# Mutating a minibinder against a Chryseobacterium PsbP domain protein

The target is a PsbP C-terminal domain-containing protein from the Chryseobacterium group.

Target sequence: MKFLVLINFLFFAVCFSQKKEFDLDQVSSKDYSIRFDSNYFSRMDGSDQSVILFIKNPNEDYLELLKISVEDVSKHKNMDLQYFSELREYALKDQYKILSKTKGELNGSQYIDFIYEKTTVTGNNKYDFKNFERLYFHQFKIYKIFFNSSKSDYERHFPKIEQILKSFQM

Starting binder sequence: VSEELKHPVRAIEQLKDLGLIKKGAPFVIMKVDNEFAARSKDAVYLVIISGKIAKLKVIRDGKSKEYVVKIKD

This is the structural model for those sequences.
Amino acid sequence: MKFLVLINFLFFAVCFSQKKEFDLDQVSSKDYSIRFDSNYFSRMDGSDQSVILFIKNPNEDYLELLKISVEDVSKHKNMDLQYFSELREYALKDQYKILSKTKGELNGSQYIDFIYEKTTVTGNNKYDFKNFERLYFHQFKIYKIFFNSSKSDYERHFPKIEQILKSFQM
Amino acid sequence: VSEELKHPVRAIEQLKDLGLIKKGAPFVIMKVDNEFAARSKDAVYLVIISGKIAKLKVIRDGKSKEYVVKIKD
Repeated sequence: MKFLVLINFLFFAVCFSQKKEFDLDQVSSKDYSIRFDSNYFSRMDGSDQSVILFIKNPNEDYLELLKISVEDVSKHKNMDLQYFSELREYALKDQYKILSKTKGELNGSQYIDFIYEKTTVTGNNKYDFKNFERLYFHQFKIYKIFFNSSKSDYERHFPKIEQILKSFQM
Repeated sequence: VSEELKHPVRAIEQLKDLGLIKKGAPFVIMKVDNEFAARSKDAVYLVIISGKIAKLKVIRDGKSKEYVVKIKD
């Protein structure tokens, strides 16, 4: 009686785990892959292995999206993650308020994250943007995972963005 | 500045003039790296500019179409 209950419990746990993986779509290119919720994002493939995931239910006044891009930096002999991040930080400071710059590691690969915001005024309207950007360096390529959102929607979207970040493979 | 958006905006407006998208429909647009991403109520756009030539990818109702236009002054 108790042995049969334990067997049934293990069977249910396995079934749960498998169903969750079937709900994610996959992007696979030559150099990277991700998984994303196709009920939340519309996929558009760009040039040079780039992909754009448009948020299906955005703030109507904003372009809310995630983009993955790959830049070949093999012609820049001294390029690495730290140096690229310093150039990126300098460029960001010109137009944005940087909220954080953090280092981390995922699956043995080091990354640098930026969170930044900007308020713009067009006519009589104010627009408040908040961005997340992750940088990887691997085999002479810079991978950038860029998220653009309204400031008000950022936290609502971020769980779906984090799912993509955790699925990223080079 | 707004100058860098002039060509991709013109390219989308030319699609409207050709009757390929709804005329007068508002859209939001931004530069993302060397490309331009845009959205209207019912479509998303990717625009790549090379000189006076624009390549546009448009997704409406899950269906993708590509257009090439010569940007008019």

The structures and binding outcomes described here all come from computation, and none has been measured.

Candidate 1. What does M30I, in the binder's first strand, do to the starting design? Prediction: it underperforms in silico. Met30 packs against the target's Leu63 and Asn148, whereas isoleucine keeps only the Leu63 contact. Both side chains are hydrophobic, but methionine is longer and more flexible, so the likely problem is reach. The starting design remains the reference, the best design so far and the one on which the next candidate is built.

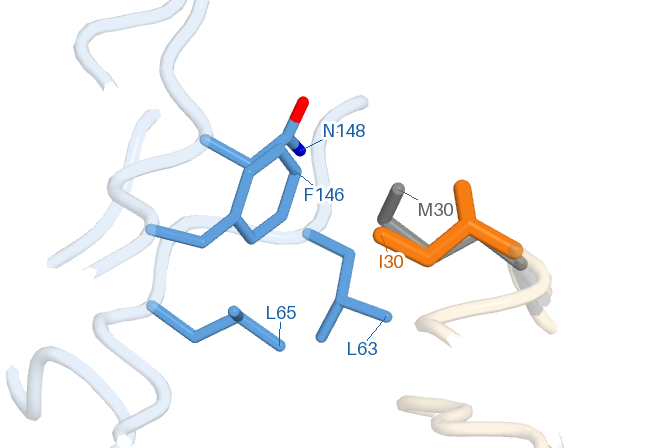
M30I near target Leu63, Leu65, Phe146 and Asn148, with the old side chain in gray, the new one in orange and target residues in blue. Only one of the repeated predictions is pictured each time, with dashes for its possible hydrogen bonds; the description keeps to bonds found in a majority of the models.

Candidate 2. How does the binder respond to E35P in its second strand? Prediction: it is expected to be a much weaker binder. Glu35 hydrogen bonds to both the backbone and the side chain of target Ser47 and forms a salt bridge with target Lys67. With proline, the model cannot place the binder with confidence. Proline has no carboxylate for these interactions and also tends to disrupt strands, so either effect could contribute. Glu35 stays.

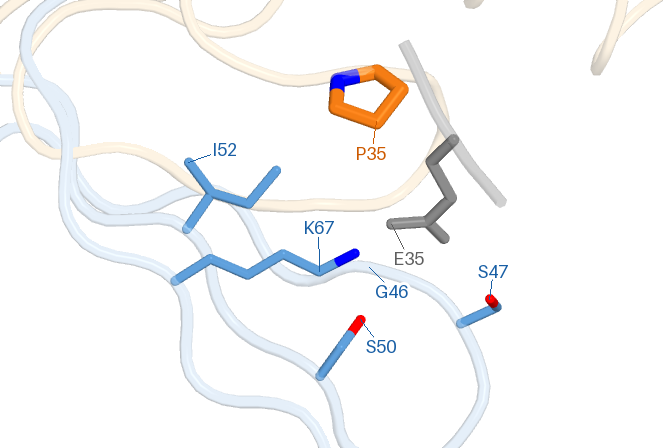
E35P overlaid on the reference pose, with target Gly46, Ser47, Ser50, Ile52 and Lys67.

Candidate 3. What happens with A37W, two positions along the same strand? Prediction: the mutation is computed to be highly unfavorable. The methyl group of Ala37 rests against target Phe54, and the tryptophan version has no reliable docked arrangement. An indole ring can pack well against phenylalanine given room, but a spot that alanine already fills probably offers too little. The reference is unchanged.

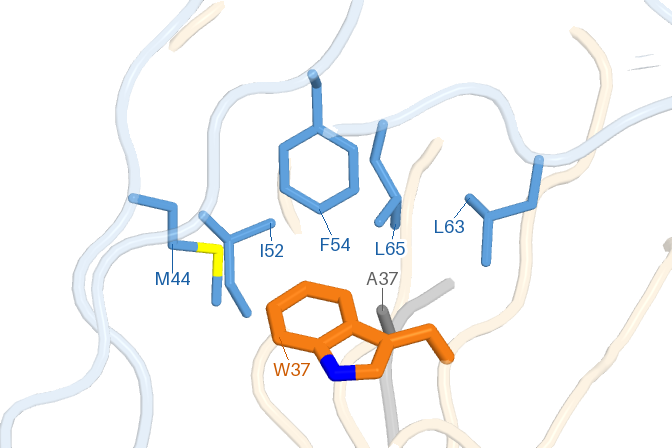
A37W among target Met44, Ile52, Phe54, Leu63 and Leu65.

Candidate 4. And what about A37S at the same position? Prediction: this too underperforms by a wide margin in silico. The Ala37 contact with target Phe54 again gives way to an uncertain placement of the binder. Serine is only slightly larger than alanine, but its hydroxyl may be costly to bury against an aromatic ring. Taken with the tryptophan result, this suggests that the position needs to be both small and nonpolar, and Ala37 is retained.

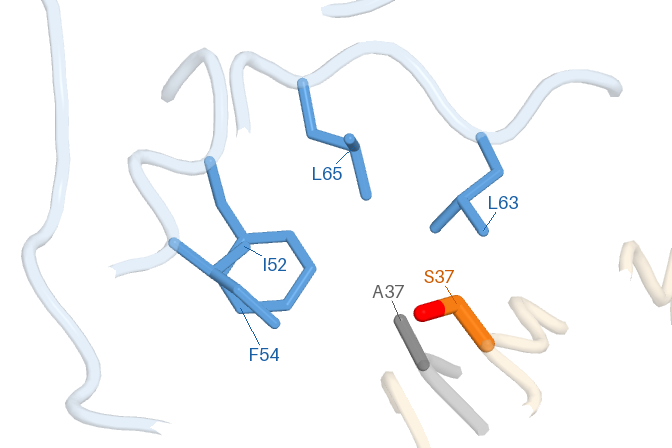
A37S beside target Ile52, Phe54, Leu63 and Leu65.

Candidate 5. How do A38R and R39K, neighbors in the second strand, fare together? Prediction: the pair is expected to make a far weaker binder. Ala38 only grazes target Phe54 and Leu63, while Arg39 packs against target Pro58 and Glu60 and hydrogen bonds to the backbone of Asn59, Glu60 and Tyr62. The double mutant does not settle into a dependable complex. Lysine keeps the charge but lacks the broad guanidinium group that lets arginine engage several carbonyls at once, and a long arginine at position 38 may add crowding. The effects cannot be separated, and neither mutation is kept.

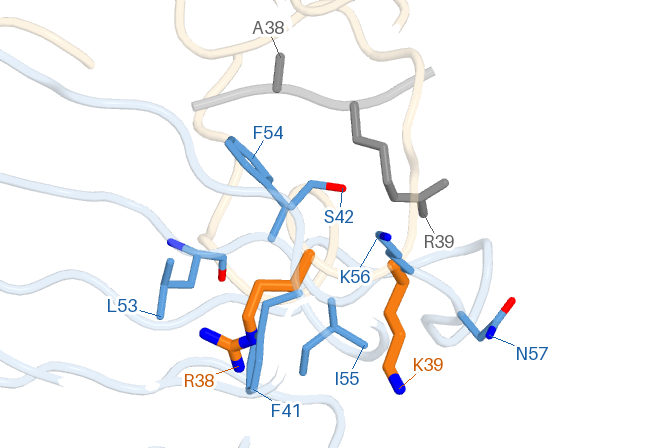
A38R and R39K overlaid on the reference pose, with target residues including Phe41, Ser42, Phe54 and Lys56.

Candidate 6. What is the effect of L46F in the third strand? Prediction: it is computed to be very unfavorable. Leu46 nestles against target Met44 and Ile52, but with phenylalanine the binder's position becomes uncertain. Since both residues are hydrophobic, shape is the more plausible explanation: a flat, rigid ring may not fit where the smaller leucine does. The starting design is still the reference.

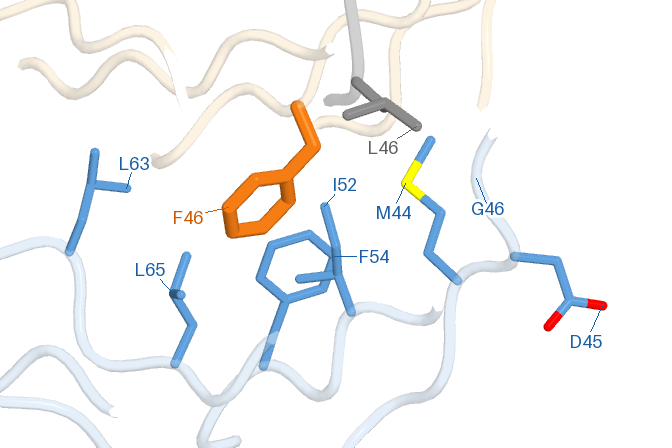
L46F with target residues including Met44, Ile52, Phe54 and Leu63.

Candidate 7. What does I59D do in the fourth strand? Prediction: it outperforms the reference in silico. Ile59 packs against target Met44, whereas aspartate makes only glancing contact with Met44 and Arg43. Elsewhere, binder Val28 gains packing against target Asp61, and binder Arg39 loses its packing against Glu60. A negative charge near Arg43 may be helpful, but no salt bridge appears, so the contacts do not fully explain the gain. I59D is carried into the new reference.

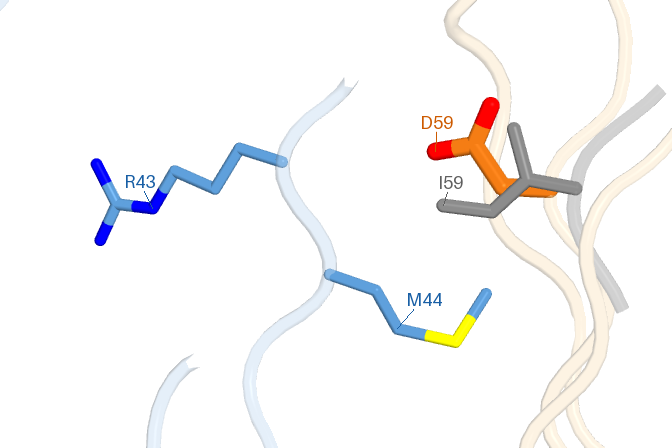
I59D next to target Arg43 and Met44.

Candidate 8. What comes of two loop mutations, S2P and V44K? Prediction: the pair is computed to be about neutral. Position 2 has no lasting contact with the target as either serine or proline. Binder Val44 packs against target Phe54, and lysine preserves that contact while also packing against and hydrogen bonding to Ser42, as its long carbon chain and polar tip allow. Binder Asp59 now packs against target Met44, but Glu35 loses its hydrogen bond to the Ser47 side chain. The gains and the loss may cancel, and the reference stays as it is.

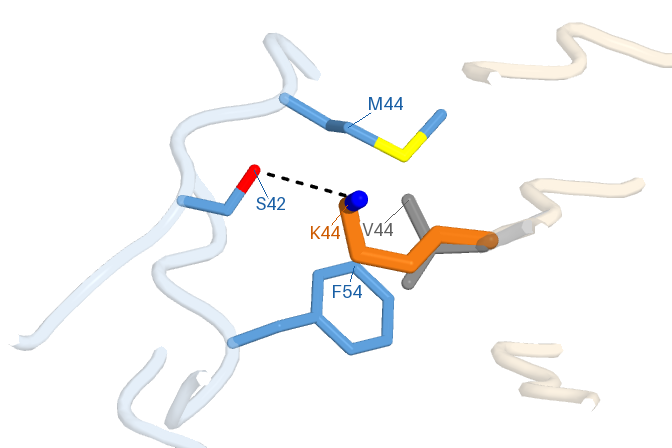
V44K with target Ser42, Met44 and Phe54, the previous binder overlaid on the new pose.

Candidate 9. Where do L46N and D59Y, in the third and fourth strands, take the design? Prediction: the result is expected to be a weaker binder. Asn46 still touches target Met44, as leucine did, but puts a polar amide against a hydrophobic side chain. Tyr59 packs against target Ser42 in place of the aspartate's light contact with Arg43 and Met44, and binder Val28 loses its contact with target Asp61. Poorer hydrophobic packing or the missing negative charge could be responsible. Both mutations are dropped.

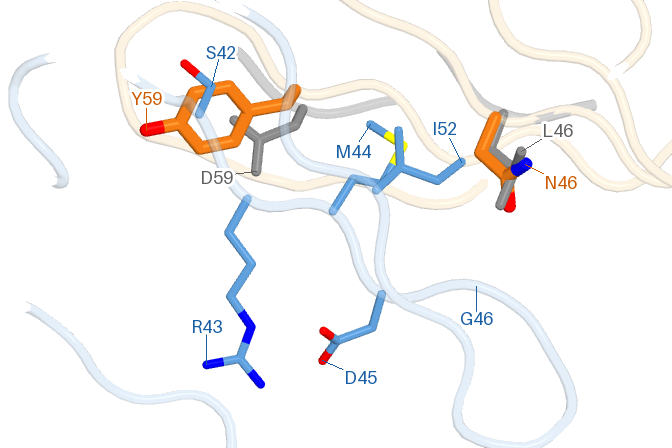
L46N and D59Y with target residues including Ser42, Arg43, Met44 and Ile52.

Candidate 10. How does D33N, in the loop between the first two strands, behave alongside A38S? Prediction: the combination underperforms severely in silico. Asp33 forms salt bridges with target Lys67 and Lys144, while Ala38 only brushes Phe54 and Leu63. No trustworthy binding arrangement emerges for the mutant. Asparagine has nearly the shape of aspartate without its charge, which makes the loss of those salt bridges a natural suspect, though the serine may also play a part. The reference holds.

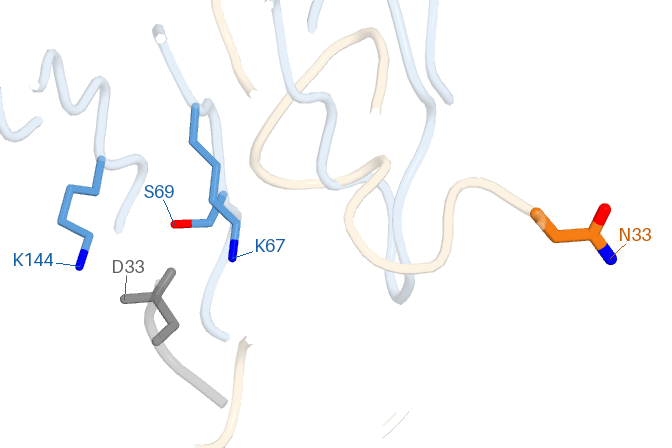
D33N overlaid on the reference pose, with target Lys67, Ser69 and Lys144.

Candidate 11. What happens when the second strand carries E35M? Prediction: it is computed to be strongly unfavorable. The hydrogen bonds from Glu35 to target Ser47 and its salt bridge with Lys67 disappear, leaving methionine in faint contact with Ser50, Ile52 and Lys67. Binder Val28 also loses its packing against target Asp61. Methionine is similar in length to glutamate and sits comfortably in strands, so this result and the proline one together point to the carboxylate as the feature that matters. Glu35 stays.

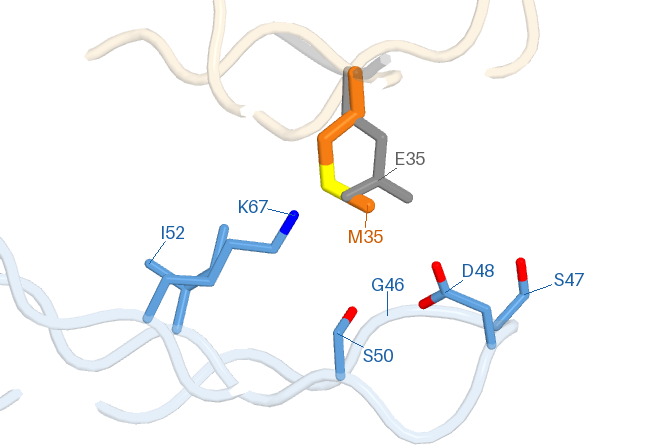
E35M with target residues including Ser47, Ser50, Ile52 and Lys67.

Candidate 12. What do I48V, in the third strand, and D73N, at the C terminus, do together? Prediction: the pair is expected to give a stronger binder. Ile48 just skims target Ser47, and valine has no persistent contact in this model. Position 73 makes no stable contact before or after. One mutation trims a methyl group and the other removes a negative charge, but the contacts do not explain the improvement, and neither can be credited alone. Both join I59D in the reference.

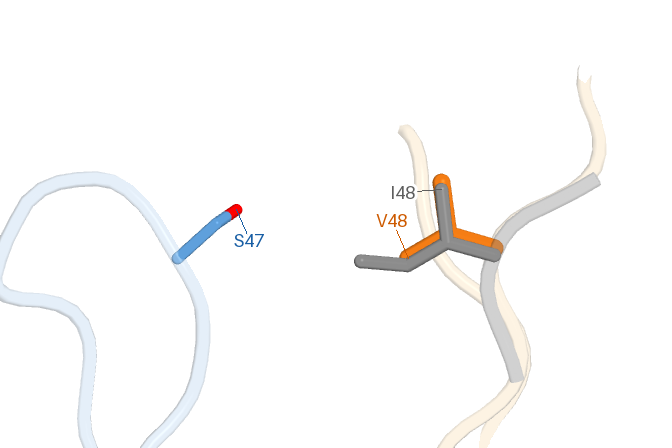
I48V near target Ser47.

Candidate 13. What does the loop mutation D33A do on its own? Prediction: it underperforms the reference by a long way in silico. Alanine cannot form the salt bridges that Asp33 makes with target Lys67 and Lys144, and the model loses confidence in where the binder sits. This time no second mutation clouds the result. Along with the asparagine candidate, it suggests that these lysines need an acidic partner, so Asp33 is retained.

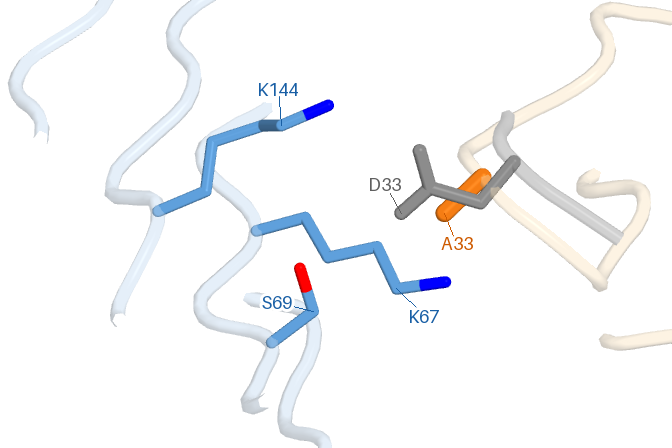
D33A facing target Lys67, Ser69 and Lys144.

Candidate 14. How does Y45R, in the third strand, affect the design? Prediction: it is computed to be highly favorable. Tyr45 has only marginal contact with target Met44 and Phe54, and arginine has no consistent contact at all, but the binder shifts on the target. Binder Val28 gains packing against target Tyr62, Met30 against Phe146 and Glu35 against Gly46. In exchange, binder Val44 leaves target Phe54, and Leu46 leaves Met44 and Ile52. The benefit seems to be indirect, perhaps because replacing the ring lets the first two strands seat more closely. Y45R enters the reference.

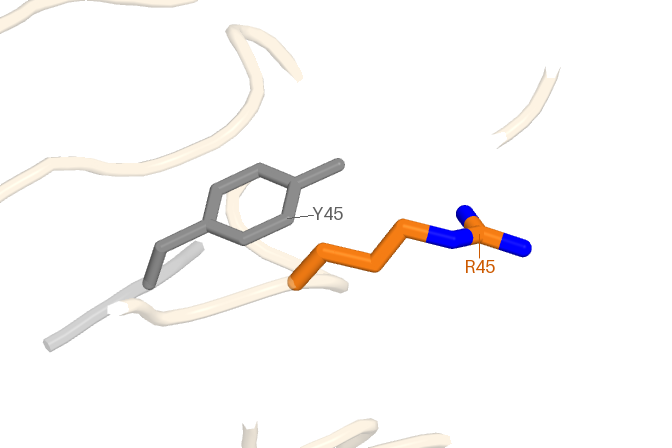
Y45R with the previous binder overlaid on the new pose, and no target residue near enough to be drawn.

Candidate 15. What follows from K55W in the fourth strand? Prediction: it is expected to be a much weaker binder. In the reference, Lys55 hydrogen bonds to the backbone of target Asp45, while the tryptophan version yields no convincing complex. A bulky, rigid indole probably cannot reproduce the reach of lysine's flexible chain and charged amine, and it may crowd the target's strand. Lys55 stays.

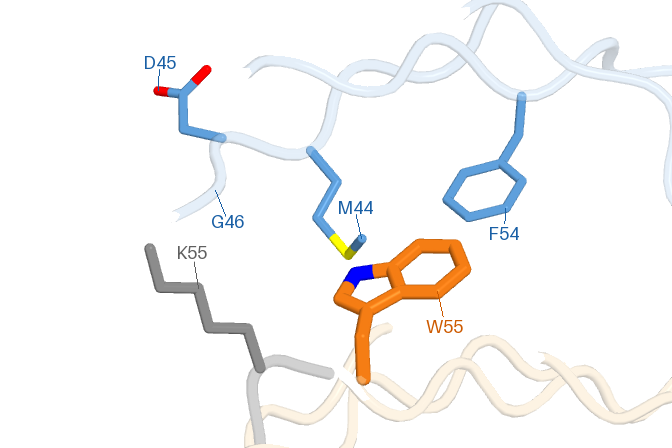
K55W with target Met44, Asp45, Gly46 and Phe54.

Candidate 16. What does A43G do in the loop before the third strand? Prediction: it underperforms heavily in silico. Ala43 packs against target Pro58, and glycine loses that contact. Binder Arg39 also loses packing against target Leu63, Leu46 against Phe54 and Val48 against Met44. New contacts appear, with binder Asp33 hydrogen bonding to target Ser69 and Arg45 packing against Ser42 and Phe54, but they evidently do not compensate. The methyl group probably both supplies a contact and steadies the loop, and Ala43 is kept.

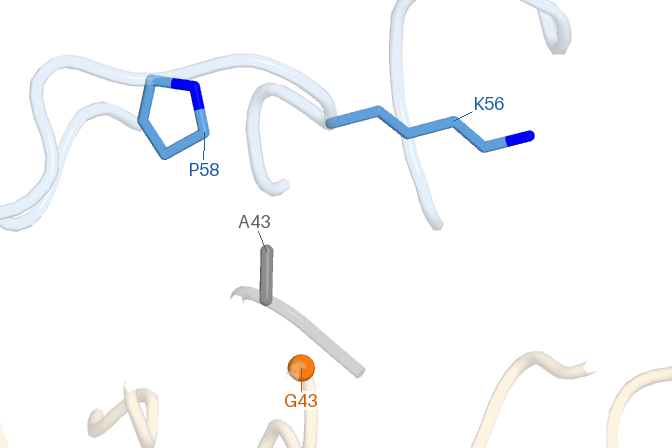
A43G beside target Lys56 and Pro58.

The best design overall is candidate 14, which carries Y45R, I48V, I59D and D73N. It far outperforms the starting design in silico, and its interface is modelled with confidence.

Final binder sequence: VSEELKHPVRAIEQLKDLGLIKKGAPFVIMKVDNEFAARSKDAVRLVVISGKIAKLKVDRDGKSKEYVVKIKN

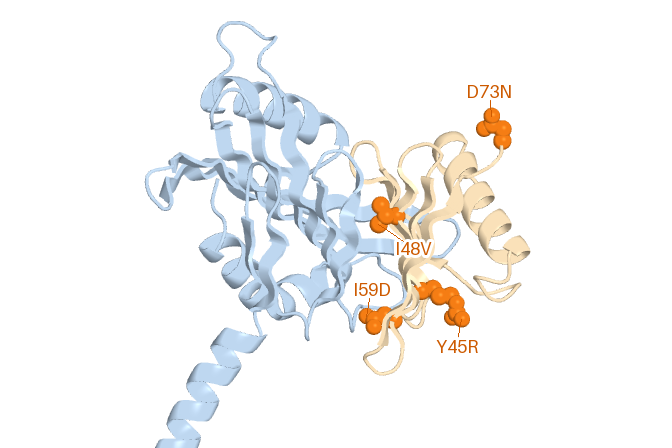
The whole final complex, with the target in pale blue, the binder in pale orange and the side chains that differ from the start as orange spheres.

For this target, the predictions favor a binder that lies along its strands with well-placed acidic groups. Binder Asp33 pairs with target Lys67 and Lys144, and Glu35 engages Lys67, Ser47 and Ser50. Between them, Val32 makes a backbone hydrogen bond to Lys67 and packs against Phe146. Long basic side chains are favored where the target exposes its backbone: binder Arg39 at the loop from Asn59 to Tyr62, and Lys55 at Asp45. Binder Lys57, Lys41 and Asp59 add polar contacts with target Arg43, Asp61 and Ser42, respectively.

The nonpolar contacts appear to depend on fit. The predictions favor a long, flexible methionine at binder position 30 to span target Leu63, Phe146 and Asn148, with Val28 also covering Leu63. They favor alanine at 37 against Phe54, alanine at 43 against Pro58, and moderate aliphatic side chains at 46 and 48 over the patch formed by Met44, Ile52 and Phe54. Arginine is preferred to tyrosine at 45, apparently for its effect on how the whole binder sits.

The changes to avoid, on these predictions, are removing the charge at 33 or 35, putting large aromatics at 37, 46 or 55, making 37 polar, shortening 30 to isoleucine and reducing 43 to glycine.